Engineer: The target is the Activator of Hsp90 ATPase homologue 1/2-like C-terminal domain-containing protein.

Target sequence: MPVTNVTHDIDTRTIVINAEFEAPIQRIWQIYADPRQLEKVWGPPSCPATFVDHNFKPGGRANYYMTGPDGERYAGWWEIIAIYEPNSLEFIDGFSDDKLNPVDNMPTSRNVYTFVEKDGRTLATYVSTFETAEALQQVLDMGVIEGASSAINQIDELVRS

Starting minibinder: MSKEEKKELAEAFKKDIFEFKTYLVYKADEIKNKKEAFKKLKKLKKAYKKFVKNLSDKNLDELAKAYEEFKEVVKQ

Computed backbone of the complex, before any changes:
């Protein structure tokens, strides 16, 4: 399993996931930079993701949805803050309605993904920060750690193919 | 129950339904009866929309029933 460690801290309102991949950093970077690859890992296997927008630059946006087994759509968005290829990606992730319009009354997260290559492997750190301790607890109760870990762990299959 | 109280209850249901939606997506590989869980969520969302359009006691009762049915499915 690529994920090696998961922690969270209510005082700093953060979730930290560490992962290690048997792949060079540019291969891992392309998972996020190419929406057709990101789709293959962003949702769990039973709720495949579709990225309808993916403007991968500072100020760019992504719009995506997962499709559940009965055809229901579960949507979200990114606002990209910074891109430093191939080492870091920073974005805000939020929720959208079934017409892909952002919702204002749900939590958002600020996410920093960082990658370092060592001996042909990629070490990744995924940091998610929430506005309040209550928002963090809310997403923990919803299973955000399990969802994020599942997505990251799917990268292994993709980079082997 | 007053109209204001029903509106407050609608906001509580909205929050719970959103949490249930996210829970199913995040836990999709762990839920035993996932197809049924997603179907019950769809029924719950419909009952919620009906209640917010018409704050009747009948629509509230239907929403509460759909809510409990969803919670029961995900317990298994």
């Amino acid at each position: 399993m690529p994920v090696t460690n998961v922690t969270h801290d209510i005082d700093t309102r953060t979730i930290v996931i560490n992962a290690e991949f048997e792949a060079p950093i540019q291969r891992i970077w392309q998972i996020y930079a190419d929406p057709r690859q990101l789709e293959k890992v962003w949702g769990p296997p039973s709720c495949p993701a579709t990225f309808v927008d993916h403007n991968f630059k500072p100020g760019g946006r992504a719009n995506y949805y997962m499709t559940g087994p009965d055809g229901e759509r579960y949507a979200g968005w990114w606002e990209i803050i910074a891109i430093y290829e191939p080492n870091s990606l920073e974005f805000i992730d939020g929720f959208s309605d079934d017409k892909l319009n952002p919702v204002d009354n749900m939590p958002t997260s600020r996410n920093v993904y960082t990658f370092v290559e060592k001996d042909g492997r990629t070490l990744a750190t995924y940091v998610s920060t929430f506005e309040t301790a209550e928002a963090l607890q809310q997403v923990l109760d919803m299973g955000v750690i399990e969802g994020a870990s599942s997505a990251i762990n799917q990268i292994d299959e993709l980079v082997r193919s | 129950m007053s109209k204001e109280e029903k509106k407050e209850l609608a906001e509580a249901f909205k929050k719970d339904i959103f949490e249930f939606k996210t829970y199913l997506v995040y836990k999709a590989d762990e839920i035993k009866n996932k197809k049924e869980a997603f179907k019950k969520l769809k029924k719950l969302k419909k009952a919620y929309k009906k209640f917010v359009k018409n704050l009747s006691d009948k629509n509230l009762d239907e929403l509460a029933k759909a809510y409990e049915e969803f919670k029961e499915v995900v317990k298994q």

Analyst: All structures and binding outcomes here are computed predictions, not measurements.

Engineer: Do Lys21Ala and Phe38Glu, in the binder's first and second helices, make it less effective?

Analyst: Yes, far less effective in the prediction, with no reliable placement on the target. In the reference, our best design so far, Lys21 rests on target Tyr74, and Phe38 on target Cys47, Pro69, Asp70 and Tyr74. Shortening one and putting an acid near Asp70 could both hurt.

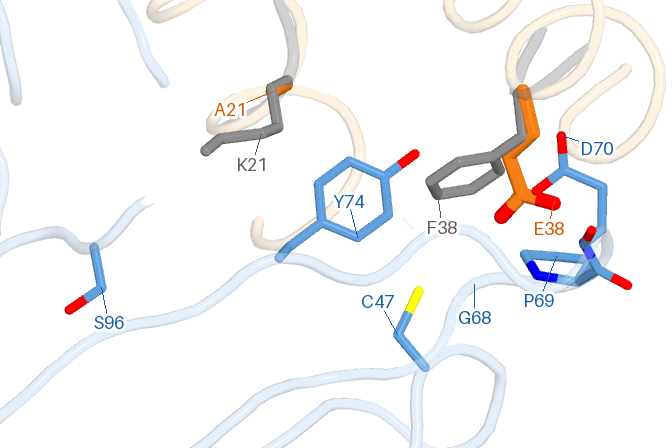
Binder swaps Phe38Glu and Lys21Ala are overlaid on the earlier pose near target Pro69, Asp70 and Tyr74, with old side chains gray, new ones orange and the target blue. Only one of the repeated predictions is pictured each time, with dashes for its possible hydrogen bonds; a bond that most other predictions lack is treated as absent in the text.

Engineer: Is the candidate with Phe18Trp, Thr22Val, Asp29Trp and Phe38Val an improvement?

Analyst: No, a large predicted regression, again without a trustworthy pose. In the reference's first helix, Phe18 meets target Phe95 and Met106, Thr22 meets target Phe95 and Met142, and Asp29 is peripheral. Added bulk or losing the Phe38 ring could be responsible.

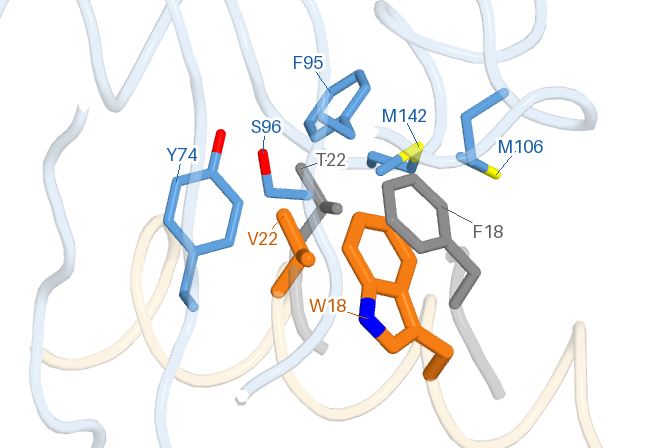
Binder swaps Phe18Trp and Thr22Val appear near target Phe95, Met106 and Met142.

Engineer: Compare Phe18Tyr, Lys39Glu, Leu41Phe and Lys45Arg with the reference: which binds more tightly?

Analyst: The reference is predicted to. Tyr18 trades target Phe95 for Val103. On the second helix, Arg45 keeps the salt bridge to target Glu72, while positions 39 and 41 make little contact before or after. Nothing singles out a cause.

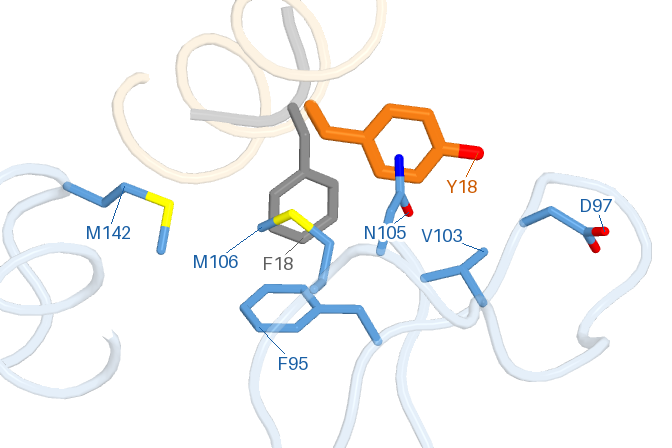
Binder swap Phe18Tyr appears near target Phe95, Val103 and Met106.

Engineer: Do Lys21Tyr and Val25Lys weaken binding?

Analyst: Yes, greatly in the model, which finds no convincing pose. Val25, on the first helix, sits against target Pro44, Met66 and Tyr74. That nonpolar patch probably suits a charge poorly, though Tyr21 could also crowd target Tyr74.

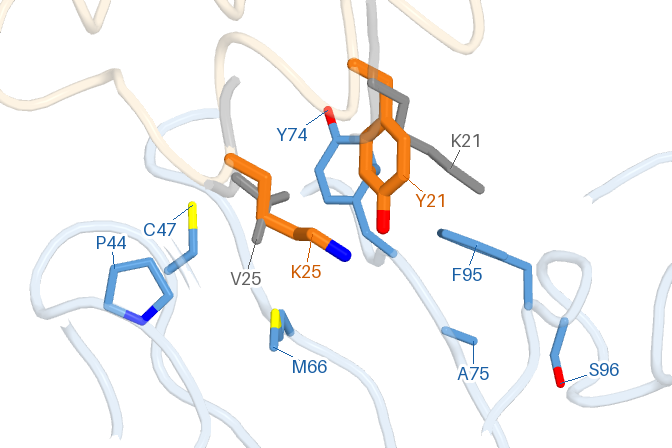
Binder swaps Val25Lys and Lys21Tyr appear near target Pro44, Met66 and Tyr74.

Engineer: Do Asp29Gln and Lys49Pro improve binding?

Analyst: No, predicted binding is about the same, so the reference stays. Gln29, like the aspartate, only grazes target Pro45 and Ser150. Position 49, on the second helix, has no lasting contact either way.

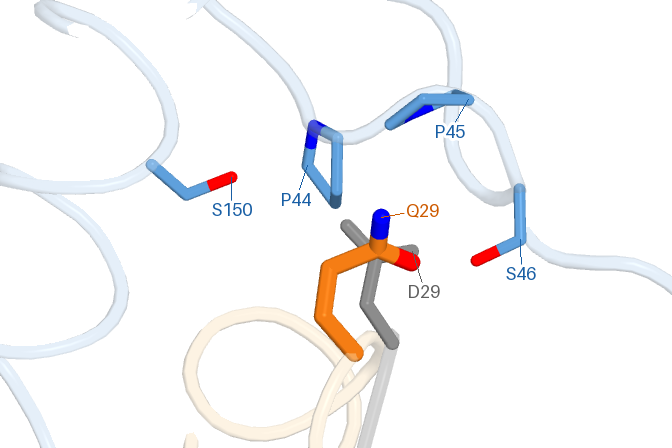
Binder swap Asp29Gln appears near target Pro45, Ser46 and Ser150.

Engineer: Which binds more tightly, the candidate with Val25Ile and Tyr26Phe or the reference?

Analyst: The candidate, by prediction, and it becomes the reference. Ile25 keeps target Met66 and Tyr74, exchanging Pro44 for Cys47 and Arg73. Neighboring Phe26 keeps target Gly143 and Val144, exchanging Gly147 for Tyr74. An extra carbon and one less hydroxyl may suit this largely nonpolar surface, but their contributions are inseparable.

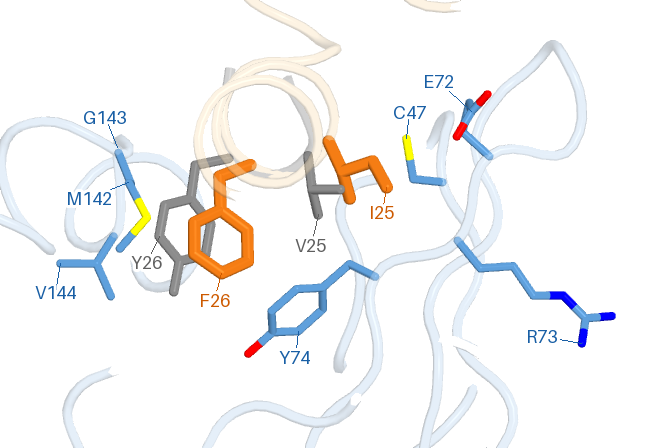
Binder swaps Tyr26Phe and Val25Ile appear near target Cys47, Tyr74 and Val144.

Engineer: Do Ile25Tyr and Phe38Val make the binder less effective?

Analyst: Yes, much less effective, as modelled. Tyr25 adds hydrogen bonds to target Asp70 and the backbone of Gly68 and Glu72, but Val38 loses the ring's packing against those last two. The new bonds apparently fail to compensate.

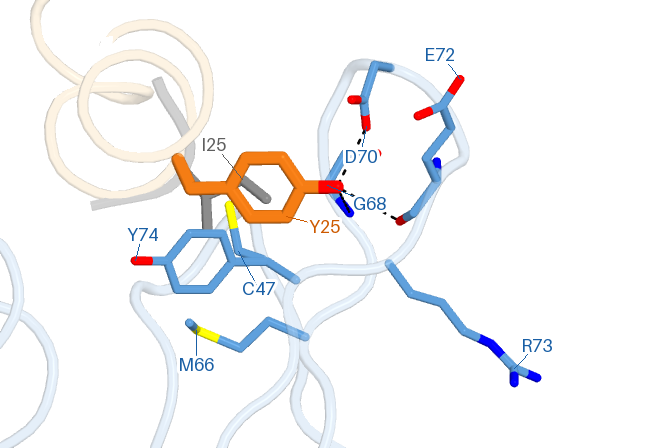
Binder swap Ile25Tyr appears near target Gly68, Asp70 and Glu72.

Engineer: Are Glu19Leu and Leu41Met an improvement?

Analyst: No, a steep predicted regression. On the first helix, Leu19 touches target Met106, Gln138 and Met142 but cannot make the glutamate's hydrogen bond to Gln138. Met41 loses the leucine's contact with target Glu72. Either loss may matter.

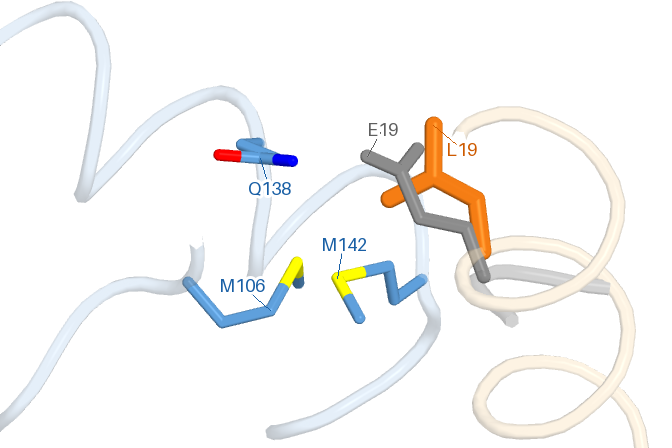
Binder swap Glu19Leu appears near target Met106, Gln138 and Met142.

Engineer: Between the reference and the candidate with Ile25Leu and Ala28Glu, which binds better?

Analyst: The reference, by a wide computed margin. Leu25 loses target Met66 and Arg73, suggesting its branching fits less well. Where Ala28 merely brushes the target from the first helix, Glu28 hydrogen-bonds to target Ser46, but binder Asp29 loses its own bond there.

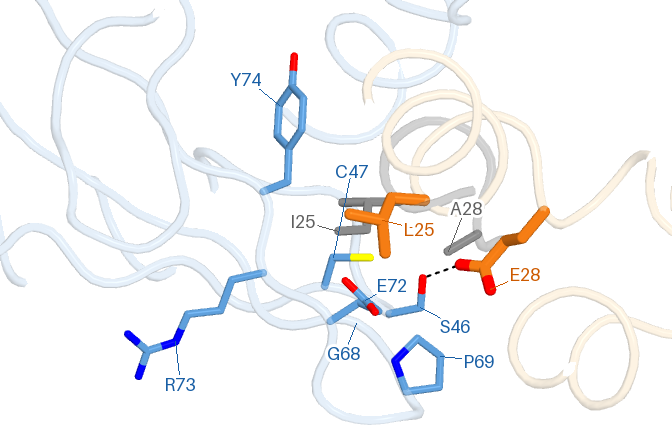
Binder swaps Ile25Leu and Ala28Glu appear near target Ser46, Cys47 and Tyr74.

Engineer: Do Ala28Trp and Lys34Arg reduce binding?

Analyst: Yes, the prediction is weaker. Trp28 reaches target Pro69 and hydrogen-bonds to Ser46, while Arg34, on the second helix, loses the lysine's bond to that serine. The bulky ring may displace useful contacts.

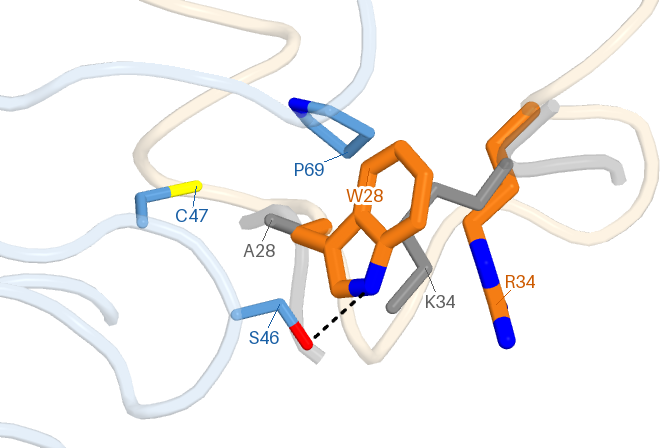
Binder swaps Ala28Trp and Lys34Arg appear near target Ser46 and Pro69.

Engineer: Do Phe26Leu and Phe38Leu bring an improvement?

Analyst: No, a predicted regression. Leu26 retains target Tyr74, Gly143 and Val144, but Leu38 only skims the target's Pro69 and Asp70. That loop probably favors a broad ring.

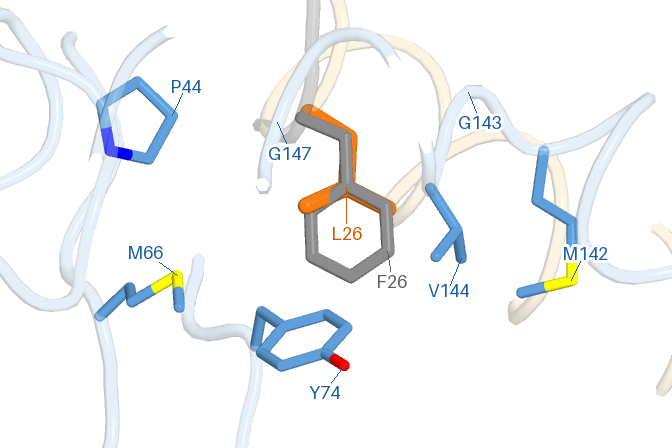
Binder swap Phe26Leu appears near target Tyr74, Gly143 and Val144.

Engineer: How does the candidate with Lys21Gln, Ala37Leu, Lys45Arg and Lys75Gly compare with the reference?

Analyst: It is expected to bind more tightly, and all four swaps carry forward. Gln21 rests on target Tyr74, giving up the lysine's links to target Asp98 and the Arg73 backbone. Arg45 takes over both and keeps the salt bridge to target Glu72, as its broad charged tip allows. Leu37 and third-helix Gly75 make no steady contact. Lys45Arg also features in an earlier losing candidate, so context seems to matter.

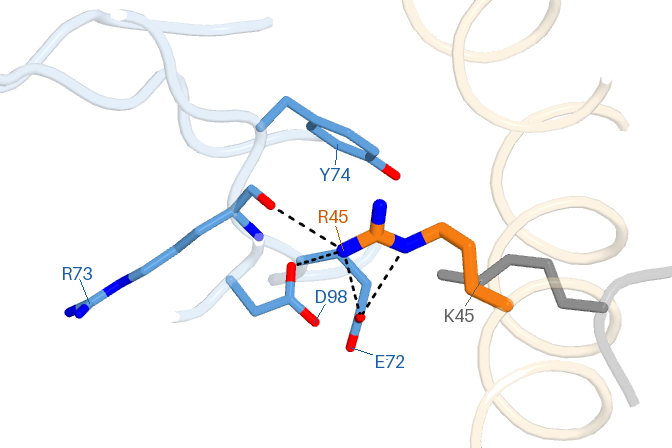
Binder swap Lys45Arg appears near target Glu72, Arg73 and Asp98.

Engineer: Do Phe18Glu and Phe38Lys leave the binder less effective?

Analyst: Yes, drastically in the prediction, with no dependable pose. Phe18 lies against target Phe95, Ser96, Val103 and Met106, and Phe38 covers the target's Pro69 loop. Charges probably replace that hydrophobic packing poorly.

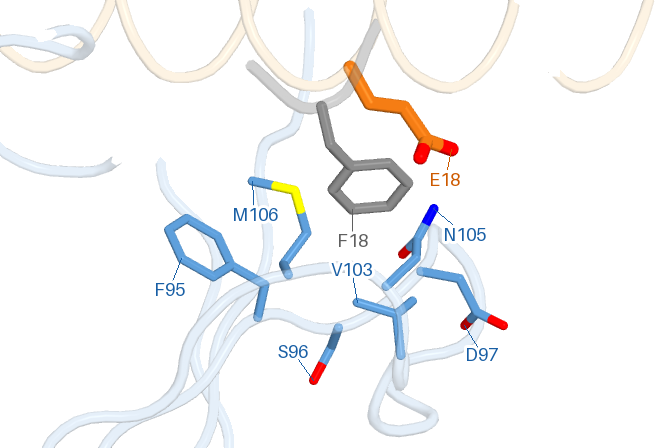
Binder swap Phe18Glu appears near target Phe95, Val103 and Met106.

Engineer: Are Tyr23Leu and Asp29Ala an improvement?

Analyst: No, modelled binding is roughly unchanged, and the reference stays. Leu23, on the first helix, still meets target Met142 and adds a backbone hydrogen bond to it. Ala29 loses target Pro45 and Ser46. These changes may be minor, or may cancel.

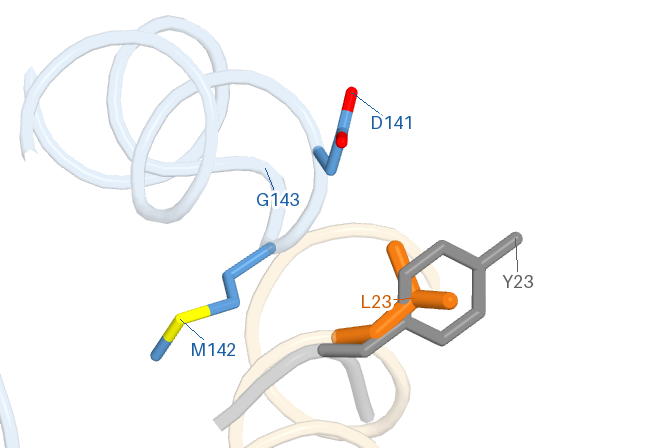
Binder swap Tyr23Leu appears near target Met142.

Engineer: Which binds more tightly, the candidate with Phe26Ile and Arg45Asp or the reference?

Analyst: The reference, by far, in the prediction. Ile26 keeps target Gly143, Val144 and Gly147, but Asp45 loses all the arginine's contacts. Repulsion from target Glu72 and Asp98 is a plausible cause, though binder Lys27 also loses its salt bridge to target Glu146.

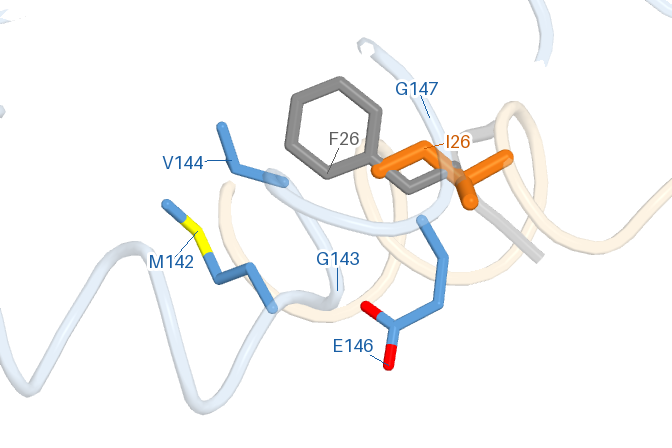
Binder swap Phe26Ile appears near target Gly143, Val144 and Gly147.

Engineer: Do Phe18Tyr and Thr22Gly make the binder less effective?

Analyst: No, the prediction is more effective, and both are kept. Tyr18 holds target Phe95, Val103 and Met106, dropping Ser96. Gly22 gives up target Phe95 and scarcely reaches Met142, while binder Lys14 gains target Asn105. The contacts don't clearly explain the gain. Phe18Tyr loses earlier in other company, so perhaps glycine makes room for it.

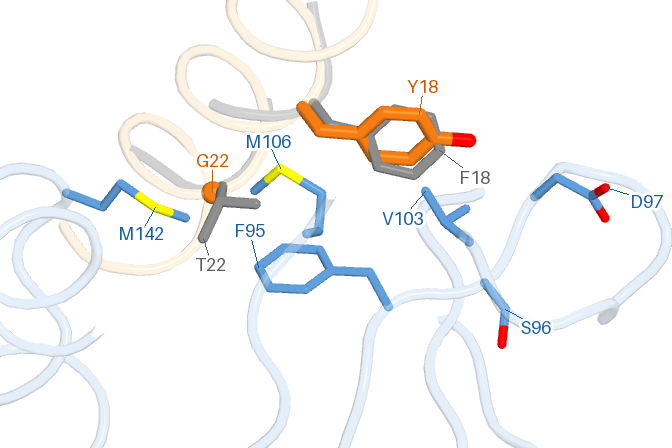
Binder swaps Phe18Tyr and Thr22Gly appear near target Phe95, Met106 and Met142.

Engineer: Which design is best overall?

Analyst: That last candidate, predicted to bind far better than the start, with a confidently modelled interface.

Final sequence: MSKEEKKELAEAFKKDIYEFQGYLIFKADEIKNKKELFKKLKKLRKAYKKFVKNLSDKNLDELAKAYEEFKEVVGQ

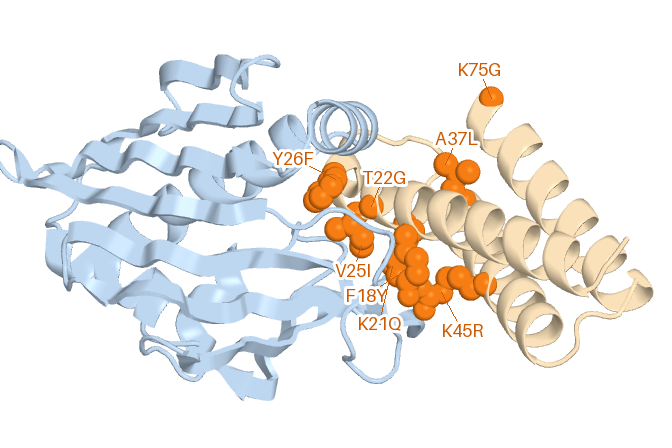
The final complex shows the target in pale blue, the binder in pale orange and side chains that differ from the start as orange spheres.

Engineer: What does this target want from a binder?

Analyst: On the first helix, the predictions favor Tyr18, paired with Gly22, against target Phe95, Val103 and Met106. They favor isoleucine at 25 against target Met66 and Tyr74, phenylalanine at 26 against target Gly143 and Val144, and Glu19 bonding to target Gln138.

On the second helix, they favor phenylalanine at 38 over the target's Pro69 loop, and arginine at 45, alongside binder Gln21, bridging target Glu72 and Asp98. Binder positions 23 and 29 look more tolerant.

They disfavor charges at binder positions 18, 25 and 38, smaller side chains at 38, bulk at 28 and an acid at 45. Since every swap comes with others, these preferences are inferences from combinations.